Designing a minibinder for a Bacteroidota GxxExxY protein

The binder covers one face of a helix near the start of its target, a GxxExxY protein from Bacteroidota, along with a short helix and a strand near the far end of the chain. This surface mixes aromatic rings with polar and charged side chains. All structures and outcomes here are computed predictions, and none has been measured.

Target sequence: MSKAELNRIHTRIFEAASEIYANLGQGLDTEIYLTCFMHELRLKGLLFKRGVTFPVIYKNIKTNREIIVDLMIENQLLVDVTPSESITPLQMSSMSSKLKIAQKRMGILLTFNALTVTEGYRKILNNS

Starting binder, 64 residues in three helices and a short tail: MSLLERIMSLMREAIEVTNEEGAEEARKFVEREVERRFGKSLSKEELRKALKMMRQVVEIFKDD

The two are predicted to dock like this:
């Protein structure tokens, strides 16, 4: 997928989050936001899978454990939605690790408990 | 057009400028356009919050 196509998908994801903030405000249960977010993705014509897992292999050892992400969009972007009021450095580091394990380029951390959509939205890139 | 629609329209424009012209030009764009579009209709505090949001949009979409 080209950089331009990835940026277009990213823009639509941000617009979906913005729409939900505008219509529902902040502070509801995370499952409500996830349900609405998936509806917005469908309205914008984006394909996605919920609850996607990727196996963790350490050197030559299968750990028999998986990471899980809330959504994978267009088989290219990972999205996690958190109930926290802010996105922490640990959450950002966790997404960075998930991107490396899943071999994906871009991840989005999203909360609907921040003051604004932009304060609750983080893009994480996998530079490898 | 409602205030919400005007804010969302400016966010979309800020994203386009970021993608097409880069973050430096987009920062100049949002500084000018927030005041021009909202300077008479929003309080000083509301203007500051709108500008902060538009700056954050540019940072989200800039090339790294």
């Amino acid at each position: 997928m080209s950089k331009a196509e990835l940026n277009r998908i990213h823009t639509r994801i941000f617009e979906a989050a913005s729409e939900i903030y505008a219509n529902l405000g902040q502070g509801l249960d995370t499952e409500i936001y996830l349900t609405c977010f998936m509806h917005e993705l469908r309205l914008k014509g984006l394909l996605f899978k919920r609850g996607v897992t990727f196996p963790v292999i350490y050197k030559n050892i299968k750990t028999n454990r998986e990471i899980i992400v809330d959504l994978m969009i267009e088989n290219q972007l990972l999205v996690d939605v958190t109930p926290s009021e802010s996105i922490t450095p640990l959450q950002m580091s966790s997404m960075s690790s998930k991107l490396k394990i899943a071999q994906k380029r871009m991840g989005i951390l999203l909360t609907f408990n921040a003051l604004t959509v932009t304060e609750g939205y983080r893009k994480i890139l996998n530079n490898s | 057009m409602s205030l919400l629609e005007r804010i969302m329209s400016l966010m979309r424009e800020a994203i386009e400028v970021t993608n097409e012209e880069g973050a430096e030009e987009a920062r100049k764009f949002v500084e000018r356009e927030v005041e021009r579009r909202f300077g008479k209709s929003l309080s000083k505090e509301e203007l500051r919050k709108a500008l902060k949001m538009m700056r954050q949009v540019v940072e989200i979409f800039k090339d790294d």

Each variant makes one replacement in the binder and is compared with the working design, the best so far.

Problem: What does asparagine in place of Leu4, in the first helix, do?

Solution: The variant scores level with the working design and is set aside. Leucine rests against the target's Ala22, while asparagine only grazes it, so this contact seems to contribute little.

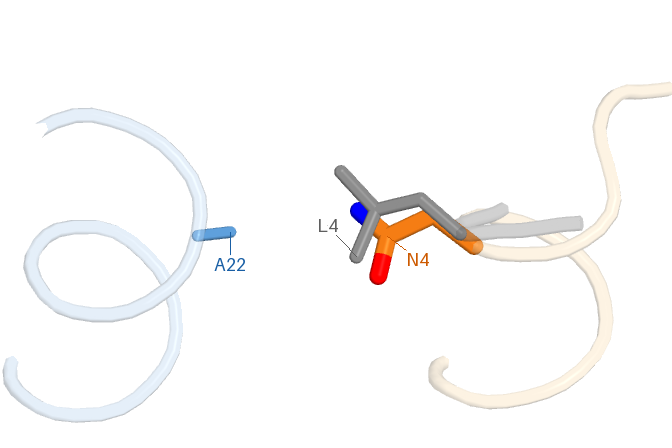
Asparagine in place of Leu4 near target Ala22, with the old side chain gray, the new one orange and target residues blue. Throughout, dashed lines are the polar contacts of just the one model drawn; only those that persist from model to model count as bonds in the text.

Problem: How does lysine in place of Gln56, in the third helix, fare?

Solution: It scores below the working design. Glutamine hydrogen-bonds to the target's Thr118. Lysine still touches Thr118 but trades that bond for a salt bridge to Glu119, and binder Met53 loses target Thr116. An exposed salt bridge apparently cannot repay these losses.

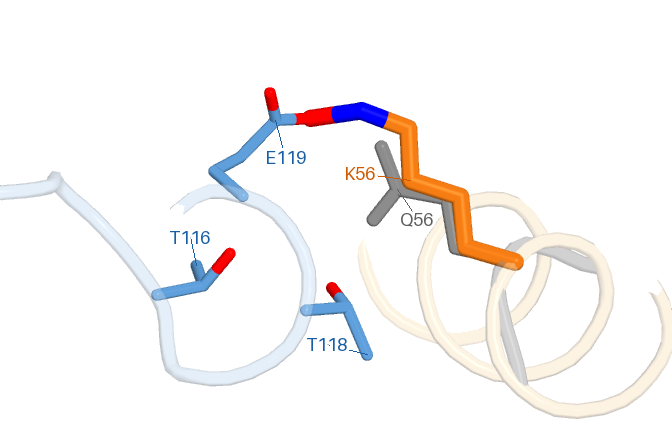
Lysine in place of Gln56, with target Thr116, Thr118 and Glu119.

Problem: What follows from valine in place of Ile60, late in the third helix?

Solution: The variant falls far below the working design. Isoleucine lies against the target's Thr118 and Tyr121, and its backbone hydrogen-bonds to Lys123. Valine keeps the side-chain contacts and adds Phe14, but the backbone bond goes, as do contacts made by binder Ile15, Lys52 and Met53. The shorter side chain may change how the binder sits.

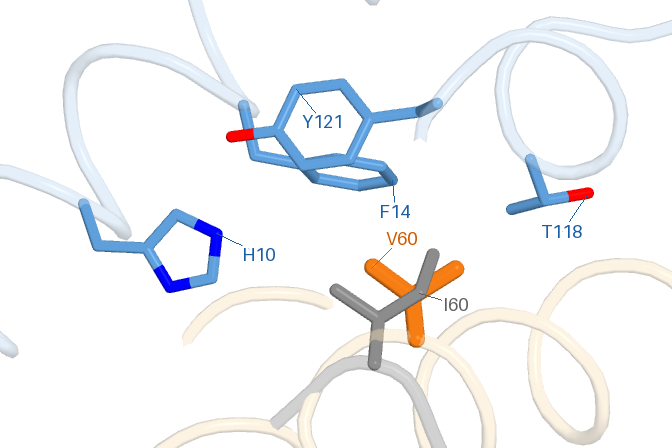
Valine in place of Ile60, with target His10, Phe14, Thr118 and Tyr121.

Problem: What happens with tryptophan in place of Val57, in the third helix?

Solution: It scores far below the working design. Valine sits against the target's Phe14, whereas with tryptophan the binder cannot be placed reliably. The double ring is probably too bulky for the space.

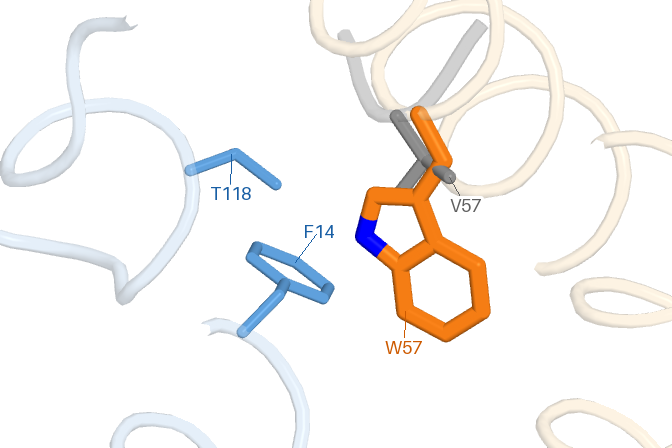
Tryptophan in place of Val57, with target Phe14 and Thr118.

Problem: What is the effect of glutamine in place of Phe61, at the end of the third helix?

Solution: This variant lands far below the working design. Phenylalanine nestles against the target's His10, Thr11 and Phe14, and with glutamine the prediction settles on no dependable arrangement. A polar amide is likely a poor substitute for that nonpolar ring.

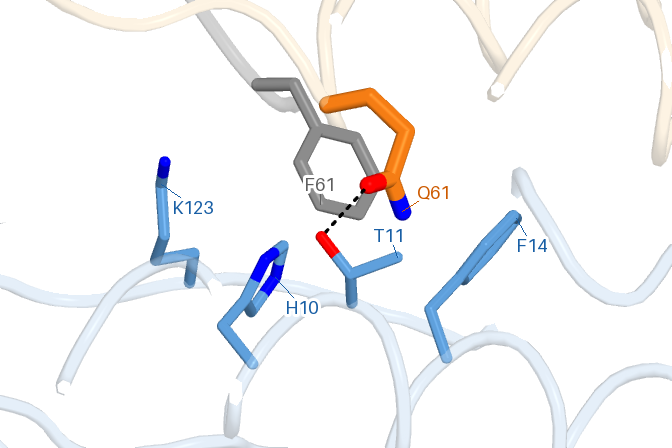
Glutamine in place of Phe61, with target His10, Thr11, Phe14 and Lys123.

Problem: How does leucine in place of Met11, in the first helix, compare?

Solution: It scores below the working design. Both side chains meet the target's Phe14, so the contacts leave the drop unexplained. Unbranched methionine may fit the ring more closely.

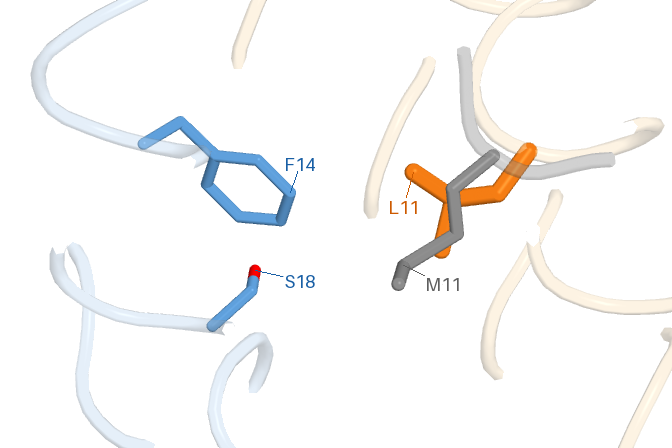
Leucine in place of Met11, with target Phe14 and Ser18.

Problem: What does methionine in place of Ile60 do?

Solution: The variant scores far below the working design. Methionine retains isoleucine's contacts and also reaches the target's Phe14, but binder Lys62 loses its backbone hydrogen bond to target Lys123. The longer chain may nudge the tail aside.

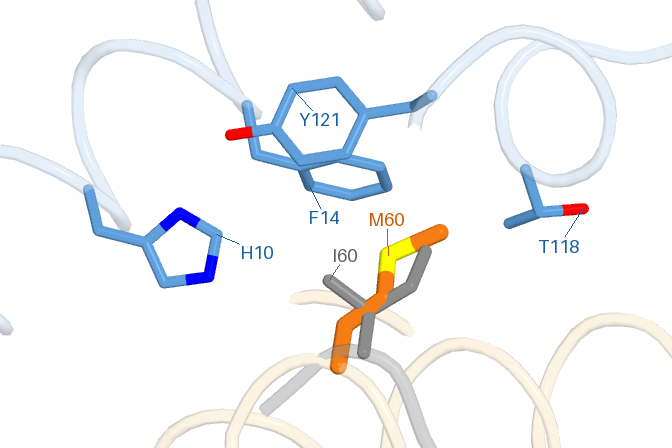
Methionine in place of Ile60, with target His10, Phe14, Thr118 and Tyr121.

Problem: How does leucine in place of Asn19, in the first helix, fare?

Solution: It scores above the working design, and Leu19 is carried forward. Asparagine only brushes the target's Asn7 and Thr11, while leucine settles against Asn7. A nonpolar side chain plausibly extends the packed surface, even beside a polar partner.

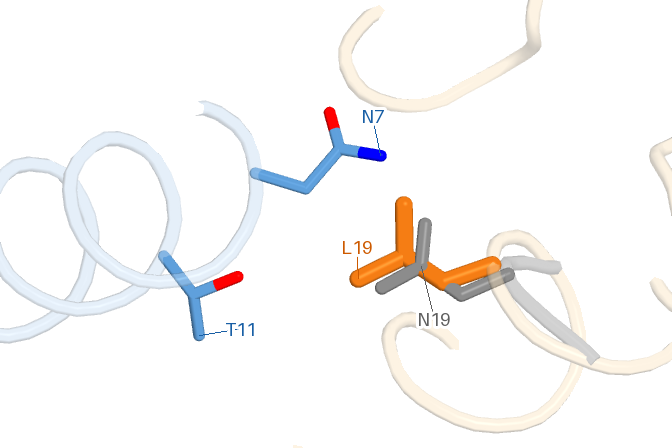
Leucine in place of Asn19, with target Asn7 and Thr11.

Problem: What follows from arginine in place of Glu5, early in the first helix?

Solution: The variant comes out above the working design, so Arg5 joins Leu19. Glutamate has no lasting target contact, but arginine forms a salt bridge with the target's Glu19 and a hydrogen bond with Asn23. Binder Leu4 also gains target Ser18, Tyr21 and Val117. The long, positive side chain appears to draw this end of the helix in.

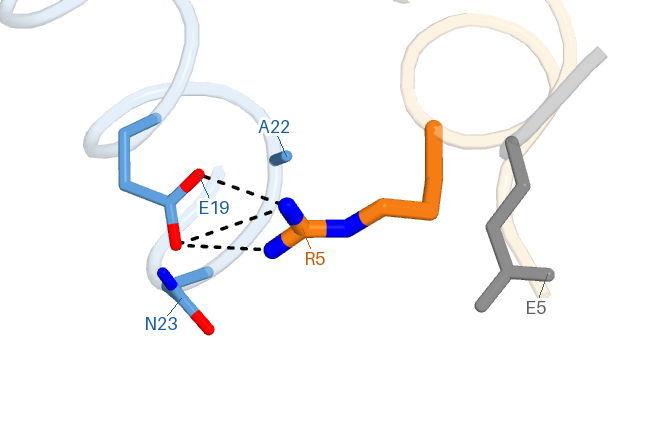
Arginine in place of Glu5, with target Glu19, Ala22 and Asn23.

Problem: What happens with glutamine in place of Glu35, in the second helix?

Solution: It scores about the same as the working design and is not kept. Neither residue holds a contact with the target, which probably explains why the charge matters little.

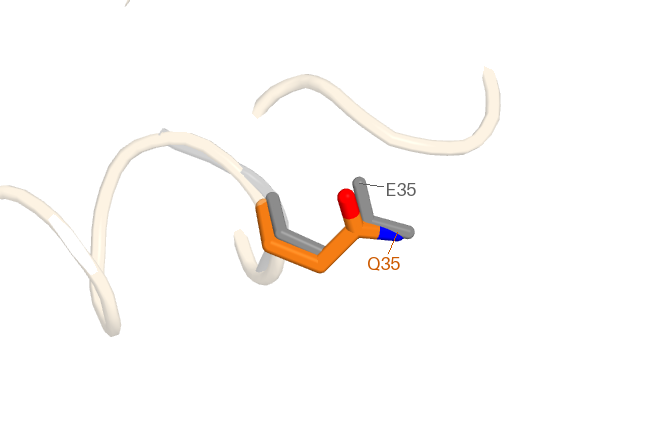
Glutamine in place of Glu35, with no target residue close enough to draw.

Problem: What is the effect of arginine in place of Glu16, in the first helix?

Solution: The variant is on a par with the working design, and Glu16 stays. Neither side chain engages the target steadily. Reversing a charge seems to achieve little without a partner.

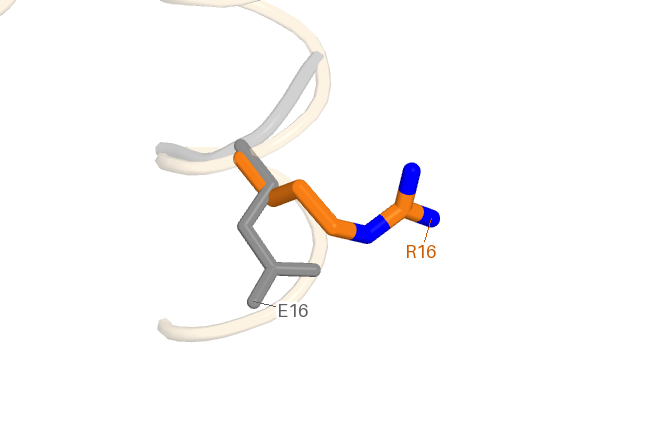
Arginine in place of Glu16, with no target residue close enough to draw.

Problem: How does threonine in place of Met53, in the third helix, compare?

Solution: It scores level with the working design and is set aside. Methionine leans on the target's Thr116, while the shorter threonine only skims Thr118, and binder Leu4 loses target Ser18. These contacts appear dispensable.

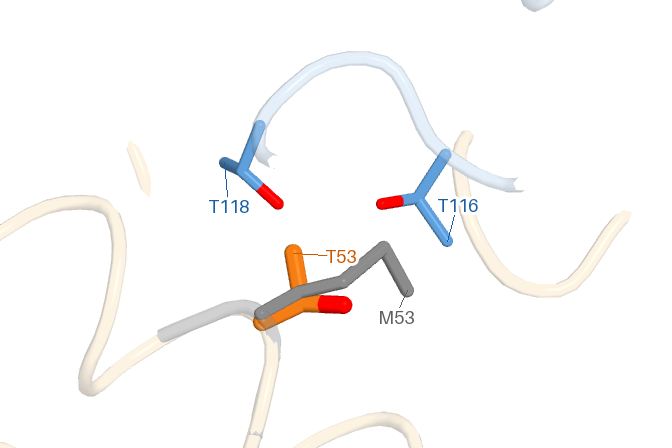
Threonine in place of Met53, with target Thr116 and Thr118.

Problem: What does tryptophan in place of Phe61 do?

Solution: The variant falls below the working design. Tryptophan keeps the target's His10, Thr11 and Phe14 and adds a hydrogen bond to Thr11. However, binder Ile15 loses target Phe14, and in the tail Lys62 and Asp64 let go of target Lys123 and Leu125. The larger ring likely displaces its neighbours.

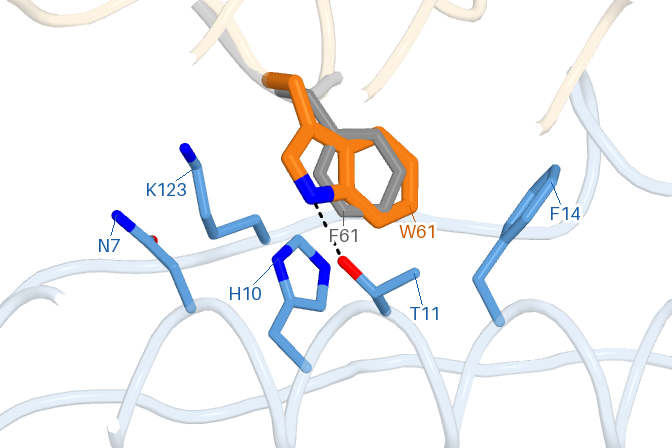
Tryptophan in place of Phe61, with target Asn7, His10, Thr11, Phe14 and Lys123.

Problem: How does glutamine in place of Lys62, in the tail, fare?

Solution: It scores much like the working design, and Lys62 stays. Both residues hydrogen-bond to the target's Lys123 through the backbone, so the side chain presumably matters little.

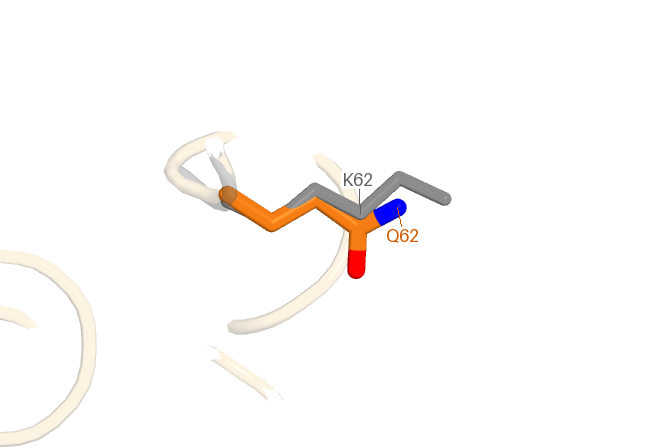
Glutamine in place of Lys62, with no target residue close enough to draw.

Problem: What does valine in place of Ile60 do now that the binder has Arg5 and Leu19?

Solution: It scores below the working design, though by less than before. Valine keeps the target's Tyr121 and the backbone bond to Lys123, but loses Thr118. Being a carbon shorter, it seems to fill the site less well.

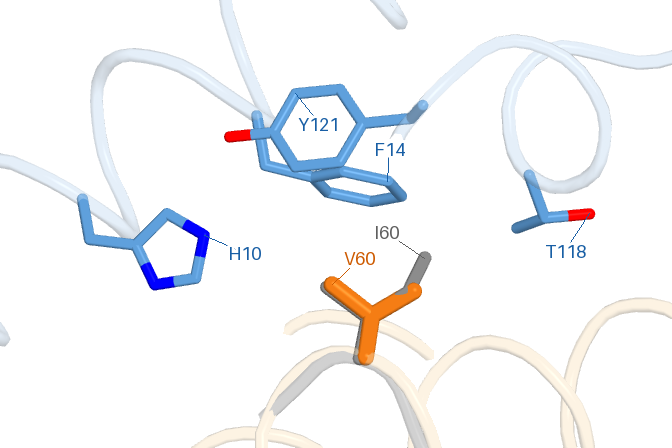
Valine in place of Ile60, with target His10, Phe14, Thr118 and Tyr121.

Problem: What follows from lysine in place of Ile60?

Solution: The variant scores far below the working design. Lysine keeps isoleucine's contacts and hydrogen-bonds to the target backbone at Thr118 and Tyr121. But its charge comes close to the target's positive Arg122, and binder Lys62 loses its backbone bond to Lys123. Repulsion and a disturbed tail may outweigh the new bonds.

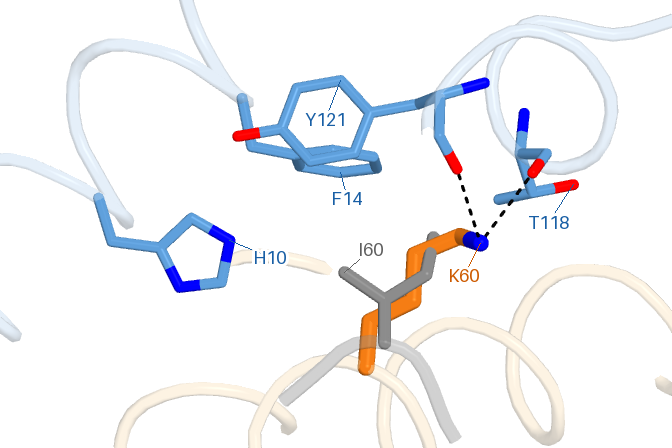
Lysine in place of Ile60, with target His10, Phe14, Thr118 and Tyr121.

Problem: What happens with leucine in place of Phe61?

Solution: It comes out below the working design. Leucine still meets the target's His10, Thr11 and Phe14, but other contacts shift. Binder Leu19 moves from target Asn7 to Thr11, Ile60 gains Phe14, Asp63 lies against Lys3, and Arg12 loses its salt bridge to Glu15. The smaller side chain probably fills the ring's space imperfectly.

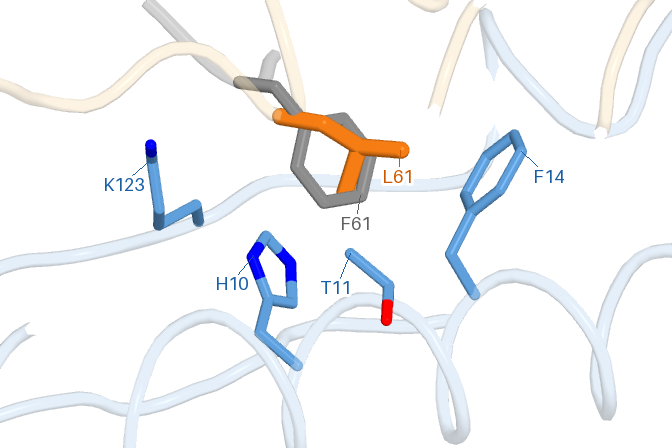
Leucine in place of Phe61, with target His10, Thr11, Phe14 and Lys123.

Problem: What is the effect of tyrosine in place of Asp63, in the tail?

Solution: The variant scores level with the working design and is not kept. Aspartate forms a salt bridge with the target's Lys3. Tyrosine instead lies against Lys3, Asn7 and Leu125 and hydrogen-bonds to Asn7, while binder Asp64 loses Leu125. Gains and losses seem to cancel.

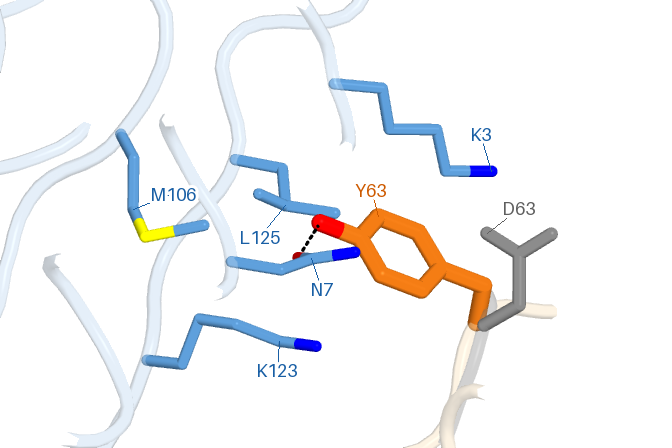
Tyrosine in place of Asp63, with target Lys3, Asn7, Met106, Lys123 and Leu125.

Problem: How does glutamine in place of Arg12, in the first helix, compare?

Solution: It scores about the same as the working design, and Arg12 stays. Arginine's salt bridge with the target's Glu15 gives way to a faint touch, suggesting that this pairing adds little.

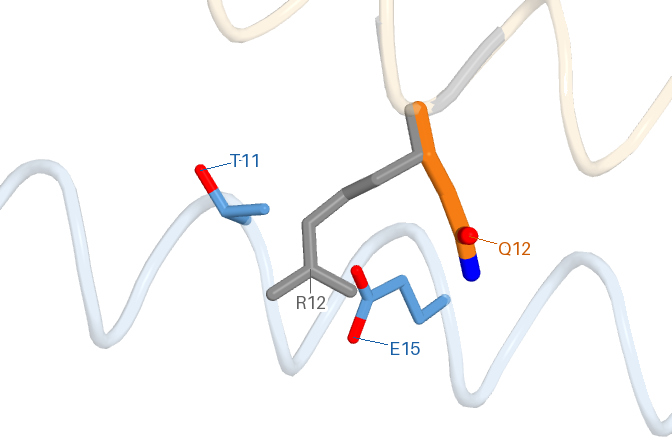
Glutamine in place of Arg12, with target Thr11 and Glu15.

The best design overall carries leucine in place of Asn19 and arginine in place of Glu5. It scores far above the starting binder, and its interface is predicted with confidence.

Final binder: MSLLRRIMSLMREAIEVTLEEGAEEARKFVEREVERRFGKSLSKEELRKALKMMRQVVEIFKDD

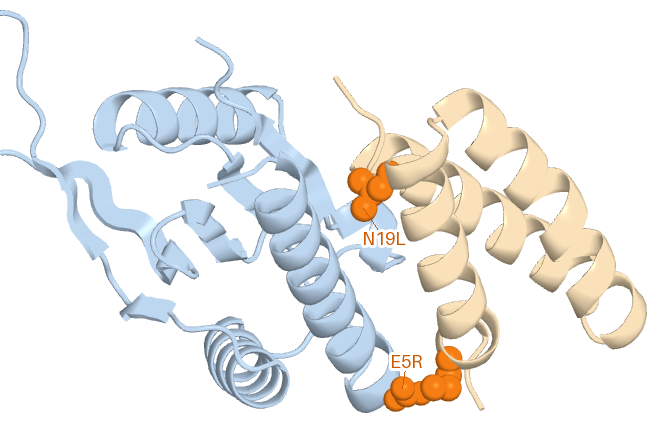
The whole final complex, with the target pale blue, the binder pale orange and the changed side chains, Arg5 and Leu19, as orange spheres.

Against this target, the predictions favor closely fitted nonpolar side chains around its Phe14 and Tyr121. In the binder, that means methionine at 11, a small residue such as valine at 57, isoleucine at 60 and phenylalanine at 61. They also favor Gln56 hydrogen-bonding to target Thr118, and a backbone that stays bonded to target Lys123. Along the first helix, they favor leucine at 19 against target Asn7 and arginine at 5 reaching target Glu19 and Asn23.

Binder positions 4, 12, 16, 35, 53, 62 and 63 each tolerate the one replacement tried, although position 4 was tested only before Arg5 brought it more contacts. The predictions argue against extra bulk at 57 or 61, a smaller or polar residue at 61, lysine at 56 or 60, and even similar nonpolar substitutes at 11 or 60. An added hydrogen bond or salt bridge is not expected to strengthen binding if it unsettles this central fit.